# Reading a minibinder's interface with an SRPBCC family protein

The target is an SRPBCC family protein from the Bacteroidota/Chlorobiota group, or possibly one domain of it. Its binding site spans strands, loops and helices and is rich in phenylalanine, with several lysines nearby.

Target sequence: MYHFEKSVIMNCPIERAFAFHTDTNNLKLISPSSVKTEIIKIELPMVLNSEVELDVTQFGIFKSYWKVKITQYKENEVIGDYMLKGPFKYWYHRHCFDTQAGKTIMTDRIDYKLPFGFLGDIAYALFAKKMIEKMFEFRHKKTKEILESKN

Starting minibinder, 78 residues with three helices: MSEEEIRLLEEYIENLKRALRRVGRGKFNARAFREPFGIDEAISLDDITRMLAAAEAAAIRKLEYRLRRARRARRARQ

Computed backbone of the complex, before any changes:
């Protein structure tokens, strides 16, 4: 089991940051150009037990199908996305929200297992870790720009 | 290795083969690949593409070897 965590501090109301993450359509606004996301199916309103189906393409060549269920939901605190089907053996992504010194701190926490956990794991694990780190670095930059630029 | 794990390995190998075929059709975004891995800008996008294709081909060969061994071991238990 691998763990990823990254935080960003944003000068915006926590309710605004939380609401931004309840609409999967916003994923397109914060994804790097290396990642193309196509929504196949979305259940609205996005609440506990809502499901989302996505097609994701990385670098034009790595295509994957994702089916995700919202398994944790507490307004202005956390949204937990559990992968029911996808390219990992296990994937659980928590969007965590808190206030710090009058600003919003958003933390992305991901618990994951690679599709195969034997032979070649170290090289594949470093590749996956680097990709996740760079994806969320980009996502946090864009999310901050969007949420701080307008009321 | 269980039957389920063998099927998952087969699917993973097939997905890598699909990705490699897409590289051959010019679908690889080598420019977007350079940044996350800090690849020297003096290395051309064509060279990055060739290096990726070689790495994927090598990974496929290694995984197919694992698959053959797992299948053999399973037959020996029958």
């Amino acid at each position: 089991m691998y763990h990823f965590e990254k935080s960003v501090i944003m000068n915006c109301p926590i309710e605004r940051a939380f609401a931004f993450h309840t609409d999967t359509n916003n994923l397109k606004l914060i994804s790097p150009s290396s990642v193309k996301t196509e929504i196949i199916k979305i259940e609205l309103p996005m609440v506990l037990n809502s499901e989302v189906e996505l097609d994701v393409t990385q670098f034009g060549i790595f295509k994957s199908y994702w089916k995700v269920k919202i398994t944790q939901y507490k307004e202005n605190e956390v949204i937990g996305d559990y992968m029911l089907k996808g390219p990992f053996k296990y994937w659980y992504h928590r969007h965590c929200f808190d206030t710090q010194a009058g600003k919003t701190i958003m933390t992305d926490r991901i618990d994951y297992k690679l599709p195969f956990g034997f032979l070649g794991d170290i090289a594949y694990a470093l590749f996956a870790k680097k990709m996740i780190e760079k994806m969320f670095e980009f996502r946090h930059k864009k999310t901050k720009e969007i949420l701080e630029s307008k009321n | 290795m269980s039957e389920e794990e063998i099927r998952l390995l087969e699917e993973y190998i097939e997905n890598l083969k699909r990705a490699l075929r897409r590289v051959g059709r010019g679908k690889f975004n080598a420019r977007a690949f350079r940044e996350p891995f800090g690849i020297d800008e003096a290395i051309s996008l064509d060279d990055i593409t060739r290096m990726l294709a070689a790495a994927e081909a090598a990974a496929i060969r290694k995984l197919e070897y694992r698959l053959r061994r797992a299948r053999r071991a399973r037959r020996a238990r029958q």

All structures and binding effects here are computed predictions, and none is an experimental result. Each variant is built on and compared with the baseline, the best design so far. Replacements carry forward only when a variant becomes the new baseline.

## 1. Lys27Leu + Asn29Phe

Lys27Leu + Asn29Phe is predicted to be strongly harmful. In the baseline, binder Lys27 only grazes the target, while Asn29 rests against target Phe59 and shares a backbone-to-backbone hydrogen bond with it. With both loop positions made hydrophobic, no reliable complex emerges, and either could be responsible.

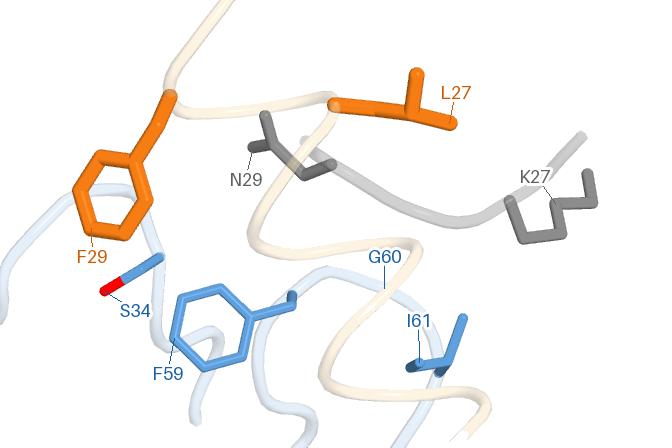
Lys27Leu + Asn29Phe overlaid on the baseline pose, with old side chains in gray, new ones in orange, and target Ser34, Phe59, Gly60 and Ile61 in blue. In every panel, a dashed line is a polar contact in that particular model; the text goes by what most predictions agree on, which may be fewer bonds.

## 2. Asn29Tyr

Asn29Tyr alone has a strongly negative predicted effect, leaving the binder's placement uncertain. Tyrosine has the same backbone atoms to offer target Phe59, so asparagine may matter by shaping the loop that presents them.

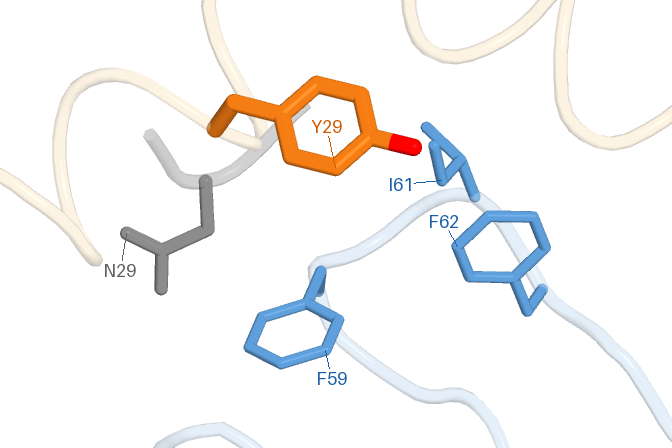
Asn29Tyr on the baseline pose, with target Phe59, Ile61 and Phe62.

## 3. Glu35Lys

The predicted effect of Glu35Lys is strongly negative. This charge reversal in helix 2 yields no dependable bound structure, although binder Glu35 has no persistent contact to lose. The contacts do not explain the result.

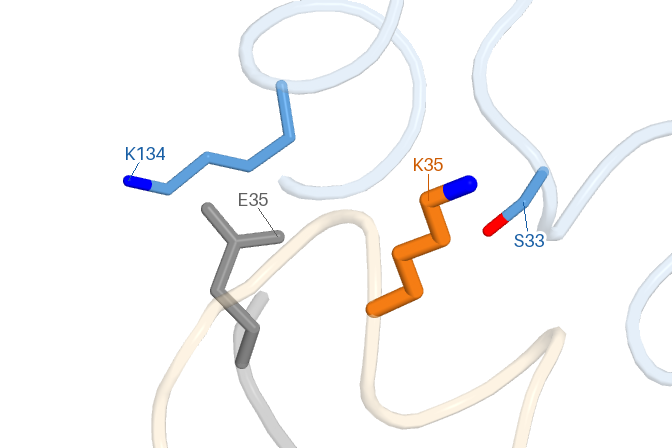
Glu35Lys on the baseline pose, with target Ser33 and Lys134.

## 4. Phe28Ser + Phe33Met

Together, Phe28Ser + Phe33Met are predicted to be very harmful. Both original rings lie against target Phe59, with binder Phe28 also reaching target Ile61 and binder Phe33 reaching target Phe127. The variant cannot be placed reliably, plausibly because this aromatic cluster is dismantled.

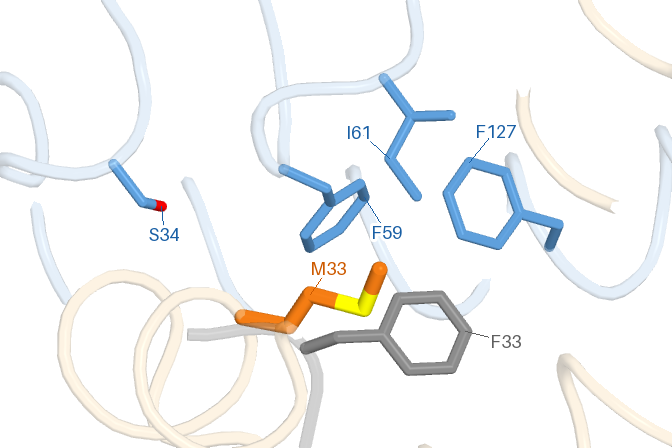
Phe33Met with target Ser34, Phe59, Ile61 and Phe127.

## 5. Arg22Asp + Arg66Leu

Arg22Asp + Arg66Leu has a large negative predicted effect. Binder Arg22, in helix 1, hydrogen-bonds to the backbone of target Gly60 and leans on Ile61 and Lys63. Binder Arg66, in helix 3, meets target Phe118 and Leu119. Aspartate would remove the like-charge pairing with target Lys63, yet the pair gives no trustworthy complex.

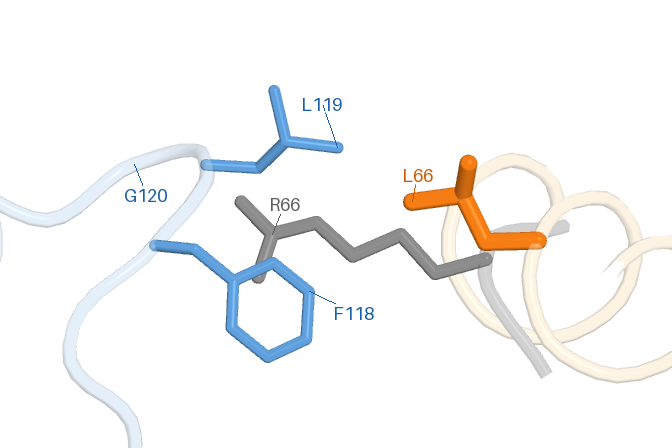
Arg66Leu on the baseline pose, with target Phe118, Leu119 and Gly120.

## 6. Glu5Ala + Glu35Ser

Glu5Ala + Glu35Ser is predicted to be highly harmful. Binder Glu5, in helix 1, just brushes target Phe116, and binder Glu35 has no lasting partner. Such sparse contacts cannot explain why the binding arrangement becomes uncertain.

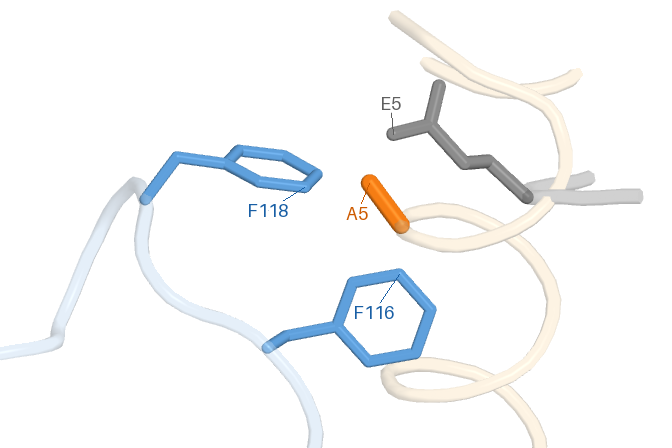
Glu5Ala on the baseline pose, with target Phe116 and Phe118.

## 7. Ala19Ile + Phe28Met

For Ala19Ile + Phe28Met, the predicted effect is strongly negative. Binder Ala19, in helix 1, tucks against target Ile61 and Phe62. Isoleucine may crowd that spot, while methionine removes a ring beside target Phe59. Either could explain the lack of a well-defined complex.

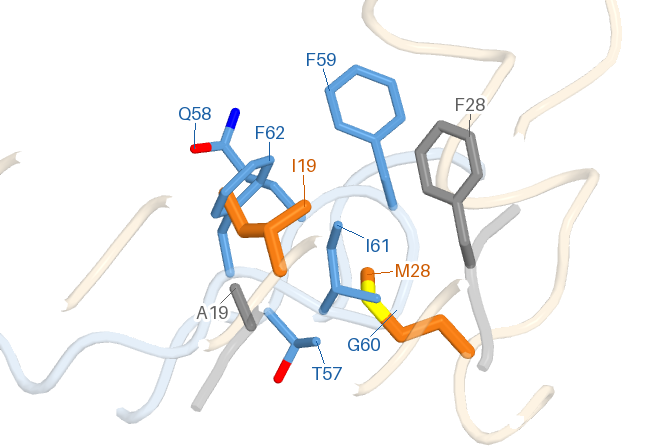
Ala19Ile + Phe28Met on the baseline pose, with target Thr57 through Phe62.

## 8. Tyr12His + Asn29Ser

Tyr12His + Asn29Ser is predicted to be very harmful. Binder Tyr12, in helix 1, touches target Pro115, Phe116 and Tyr124 and hydrogen-bonds to the last. Histidine has less reach, and serine may unsettle the binder's loop, but no dependable structure shows which matters.

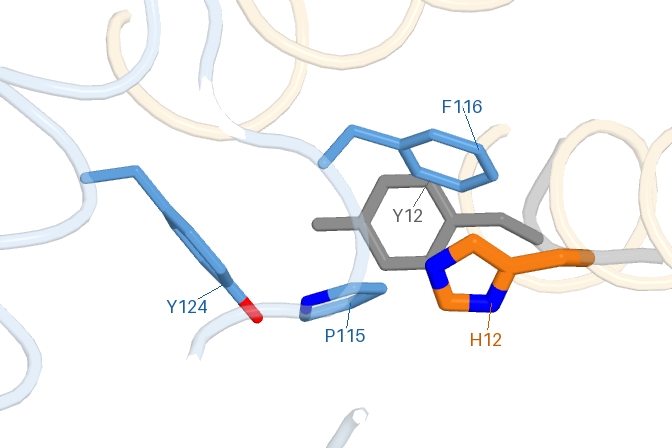
Tyr12His with target Pro115, Phe116 and Tyr124.

## 9. Phe33Ala + Arg66Met

The prediction for Phe33Ala + Arg66Met is strongly negative. Alanine removes the helix 2 ring that meets target Phe59 and Phe127, and methionine removes a charge beside target Phe118. The binder's position becomes unclear, perhaps through both losses.

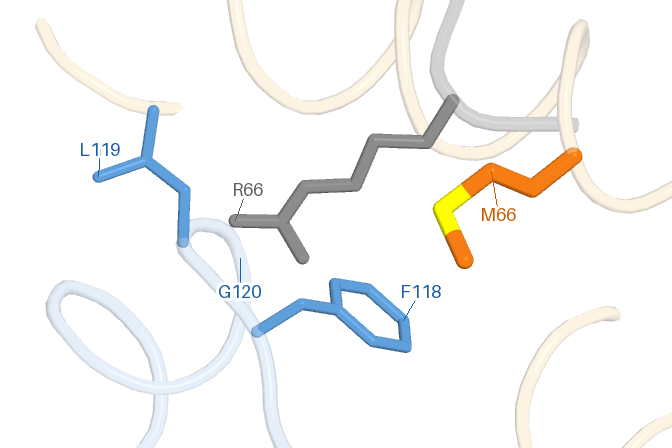
Arg66Met with target Phe118, Leu119 and Gly120.

## 10. Leu8Glu + Leu52Met

Leu8Glu + Leu52Met is predicted to be very helpful, and this variant becomes the baseline. Binder Leu8 only skims target Phe116, whereas Glu8 forms a salt bridge from helix 1 to target Lys89. In helix 3, binder Leu52 hardly reaches target Ile61, but the longer, flexible methionine settles against both Ile61 and Phe62.

A salt bridge also appears between binder Lys62 and target Asp121. Charge pairing and fuller hydrophobic contact may both contribute, though their shares cannot be separated.

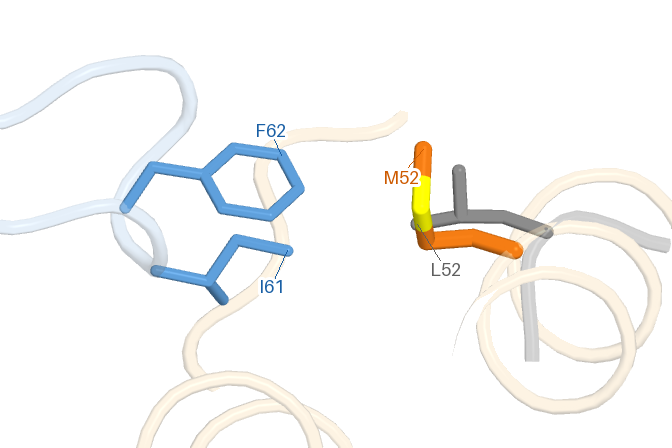
Leu52Met with target Ile61 and Phe62.

## 11. Ala19Trp

Against the new baseline, Ala19Trp is predicted to be strongly harmful. A bulky double ring replaces the methyl group facing target Ile61 and Phe62, and no credible complex results. There is probably too little room.

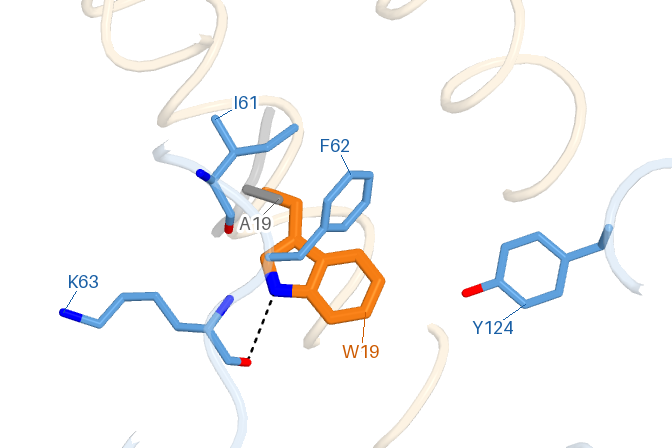
Ala19Trp with target Ile61, Phe62, Lys63 and Tyr124.

## 12. Met1Phe + Asn29Ile

Met1Phe + Asn29Ile has a strongly negative predicted effect, with no reliable placement. Binder Met1 has no consistent contact in this baseline, while Asn29 still pairs with target Phe59. That makes the Asn29 replacement the likelier cause, although it is not isolated here.

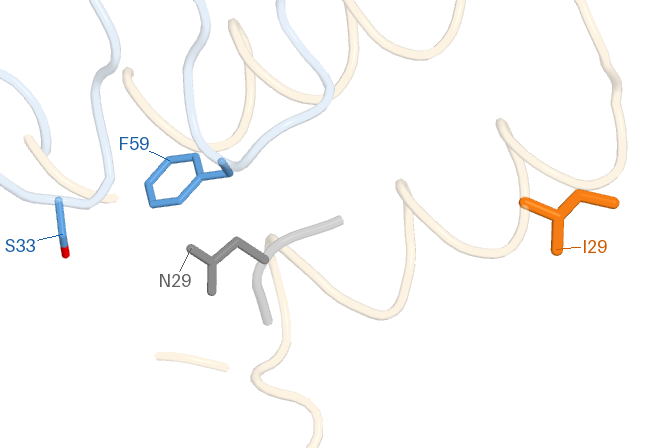
Asn29Ile on the baseline pose, with target Ser33 and Phe59.

## 13. Phe28Gln

On its own, Phe28Gln is predicted to be very harmful. A polar amide replaces the ring covering target Phe59 and Ile61, and the complex becomes poorly defined. This loop position appears to need a large nonpolar surface.

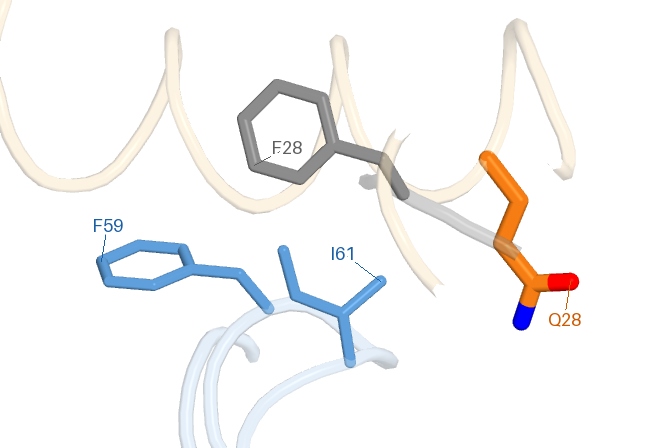
Phe28Gln on the baseline pose, with target Phe59 and Ile61.

## 14. Asn29Leu

The predicted effect of Asn29Leu is strongly negative. Leucine is close to asparagine in size, yet the pairing with target Phe59 gives way to an uncertain arrangement. This suggests that asparagine's polarity or backbone preferences matter beyond its size.

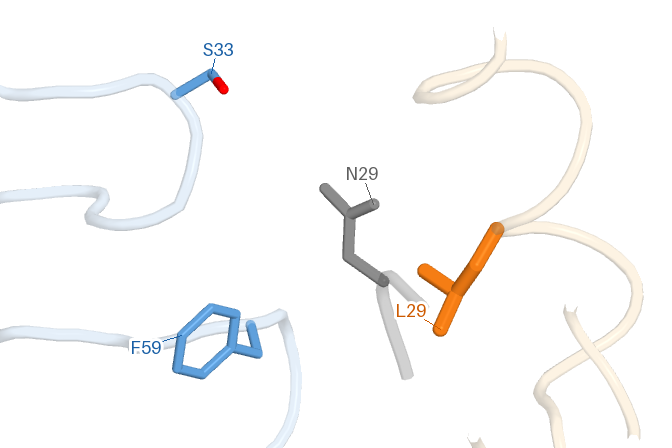
Asn29Leu on the baseline pose, with target Ser33 and Phe59.

## 15. Tyr12Ala + Met52Ile

Tyr12Ala + Met52Ile is predicted to be highly harmful. In this baseline, binder Tyr12 touches target Pro115 and Phe118 and hydrogen-bonds to Tyr124, and alanine keeps none of this. Binder Ile52 only grazes target Ile61, giving up methionine's contact with Phe62. Binder Glu56 loses target Phe62 too, so the damage may come from both patches.

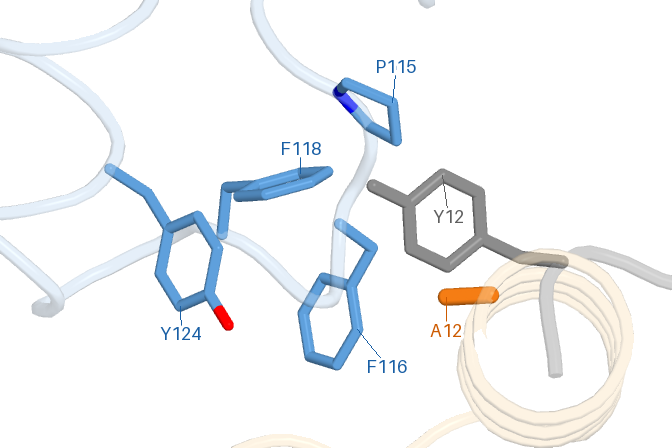
Tyr12Ala with target Pro115, Phe116, Phe118 and Tyr124.

## 16. Tyr12Leu + Arg22Glu

Tyr12Leu + Arg22Glu is predicted to be harmless but about neutral, so the baseline stays. Binder Leu12 lies against target Gly117 and Phe118, without the hydrogen bond to Tyr124. Binder Glu22 still touches target Ile61, but loses arginine's current hydrogen bond to that residue's backbone and its contact with Lys63. Binder Leu9 also leaves target Phe116.

Retained hydrophobic contact and relief of repulsion near target Lys63 may offset these losses.

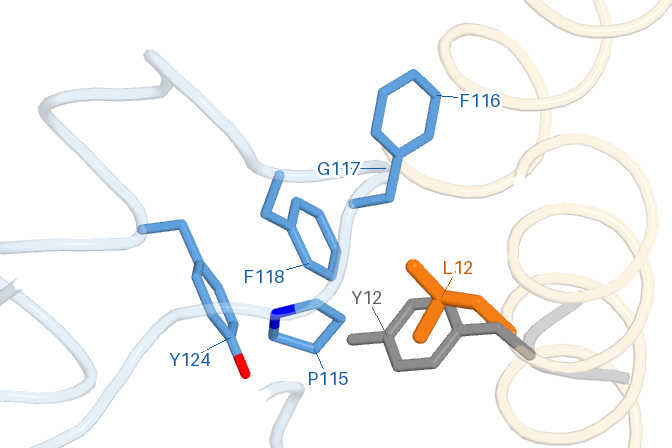
Tyr12Leu with target Pro115 through Phe118 and Tyr124.

## 17. Arg66Leu

By itself, Arg66Leu has a large negative predicted effect. Binder Arg66 now hydrogen-bonds to the backbone of target Gly117, which a leucine side chain cannot do. The variant finds no convincing placement, suggesting that arginine's reach and polar tip help secure helix 3.

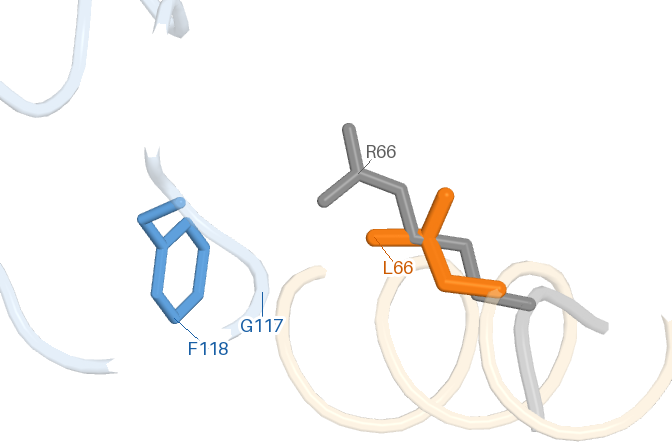
Arg66Leu on the baseline pose, with target Gly117 and Phe118.

## 18. Pro36Phe

Pro36Phe is predicted to be helpful and joins the baseline. Binder Pro36, in helix 2, touches only target Lys134. Phenylalanine keeps that contact and adds target Pro32, Phe59 and Met135, while binder Phe37 also gains target Phe59. The ring seems to fill a largely nonpolar space and extend the aromatic cluster.

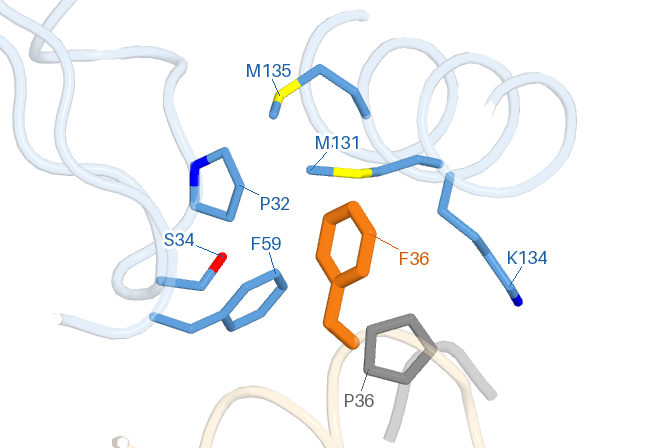
Pro36Phe with target Pro32, Ser34, Phe59, Met131, Lys134 and Met135.

## What this target wants from a binder

The best design carries Leu8Glu + Pro36Phe + Leu52Met. It is predicted to be far better than the start, with a confidently modelled interface.

Final sequence: MSEEEIRELEEYIENLKRALRRVGRGKFNARAFREFFGIDEAISLDDITRMMAAAEAAAIRKLEYRLRRARRARRARQ

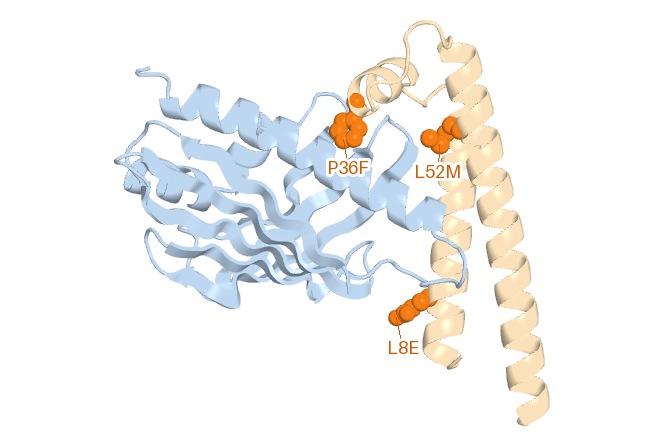
The final complex, with the target in pale blue, the binder in pale orange and side chains that differ from the start as orange spheres.

The predictions favor aromatic rings around target Phe59, supplied by binder Phe28, Phe33, Phe36 and Phe37, with Asn29 making the backbone hydrogen bond. Against target Ile61 and Phe62, they favor the binder's small Ala19 and flexible Met52.

Toward target Pro115 through Phe118, they favor arginine at binder position 66 and a sizeable, mostly nonpolar side chain at 12, where leucine is tolerated alongside Arg22Glu. Binder Glu8 and Lys62 complement target Lys89 and Asp121, although the benefit of Glu8 is seen only together with Met52.

On the binder, the predictions argue against replacing Asn29, adding bulk at 19, stripping rings from the aromatic cluster or making 66 hydrophobic. They also disfavor reversing the charge of Glu35, even though it has no steady partner on the target.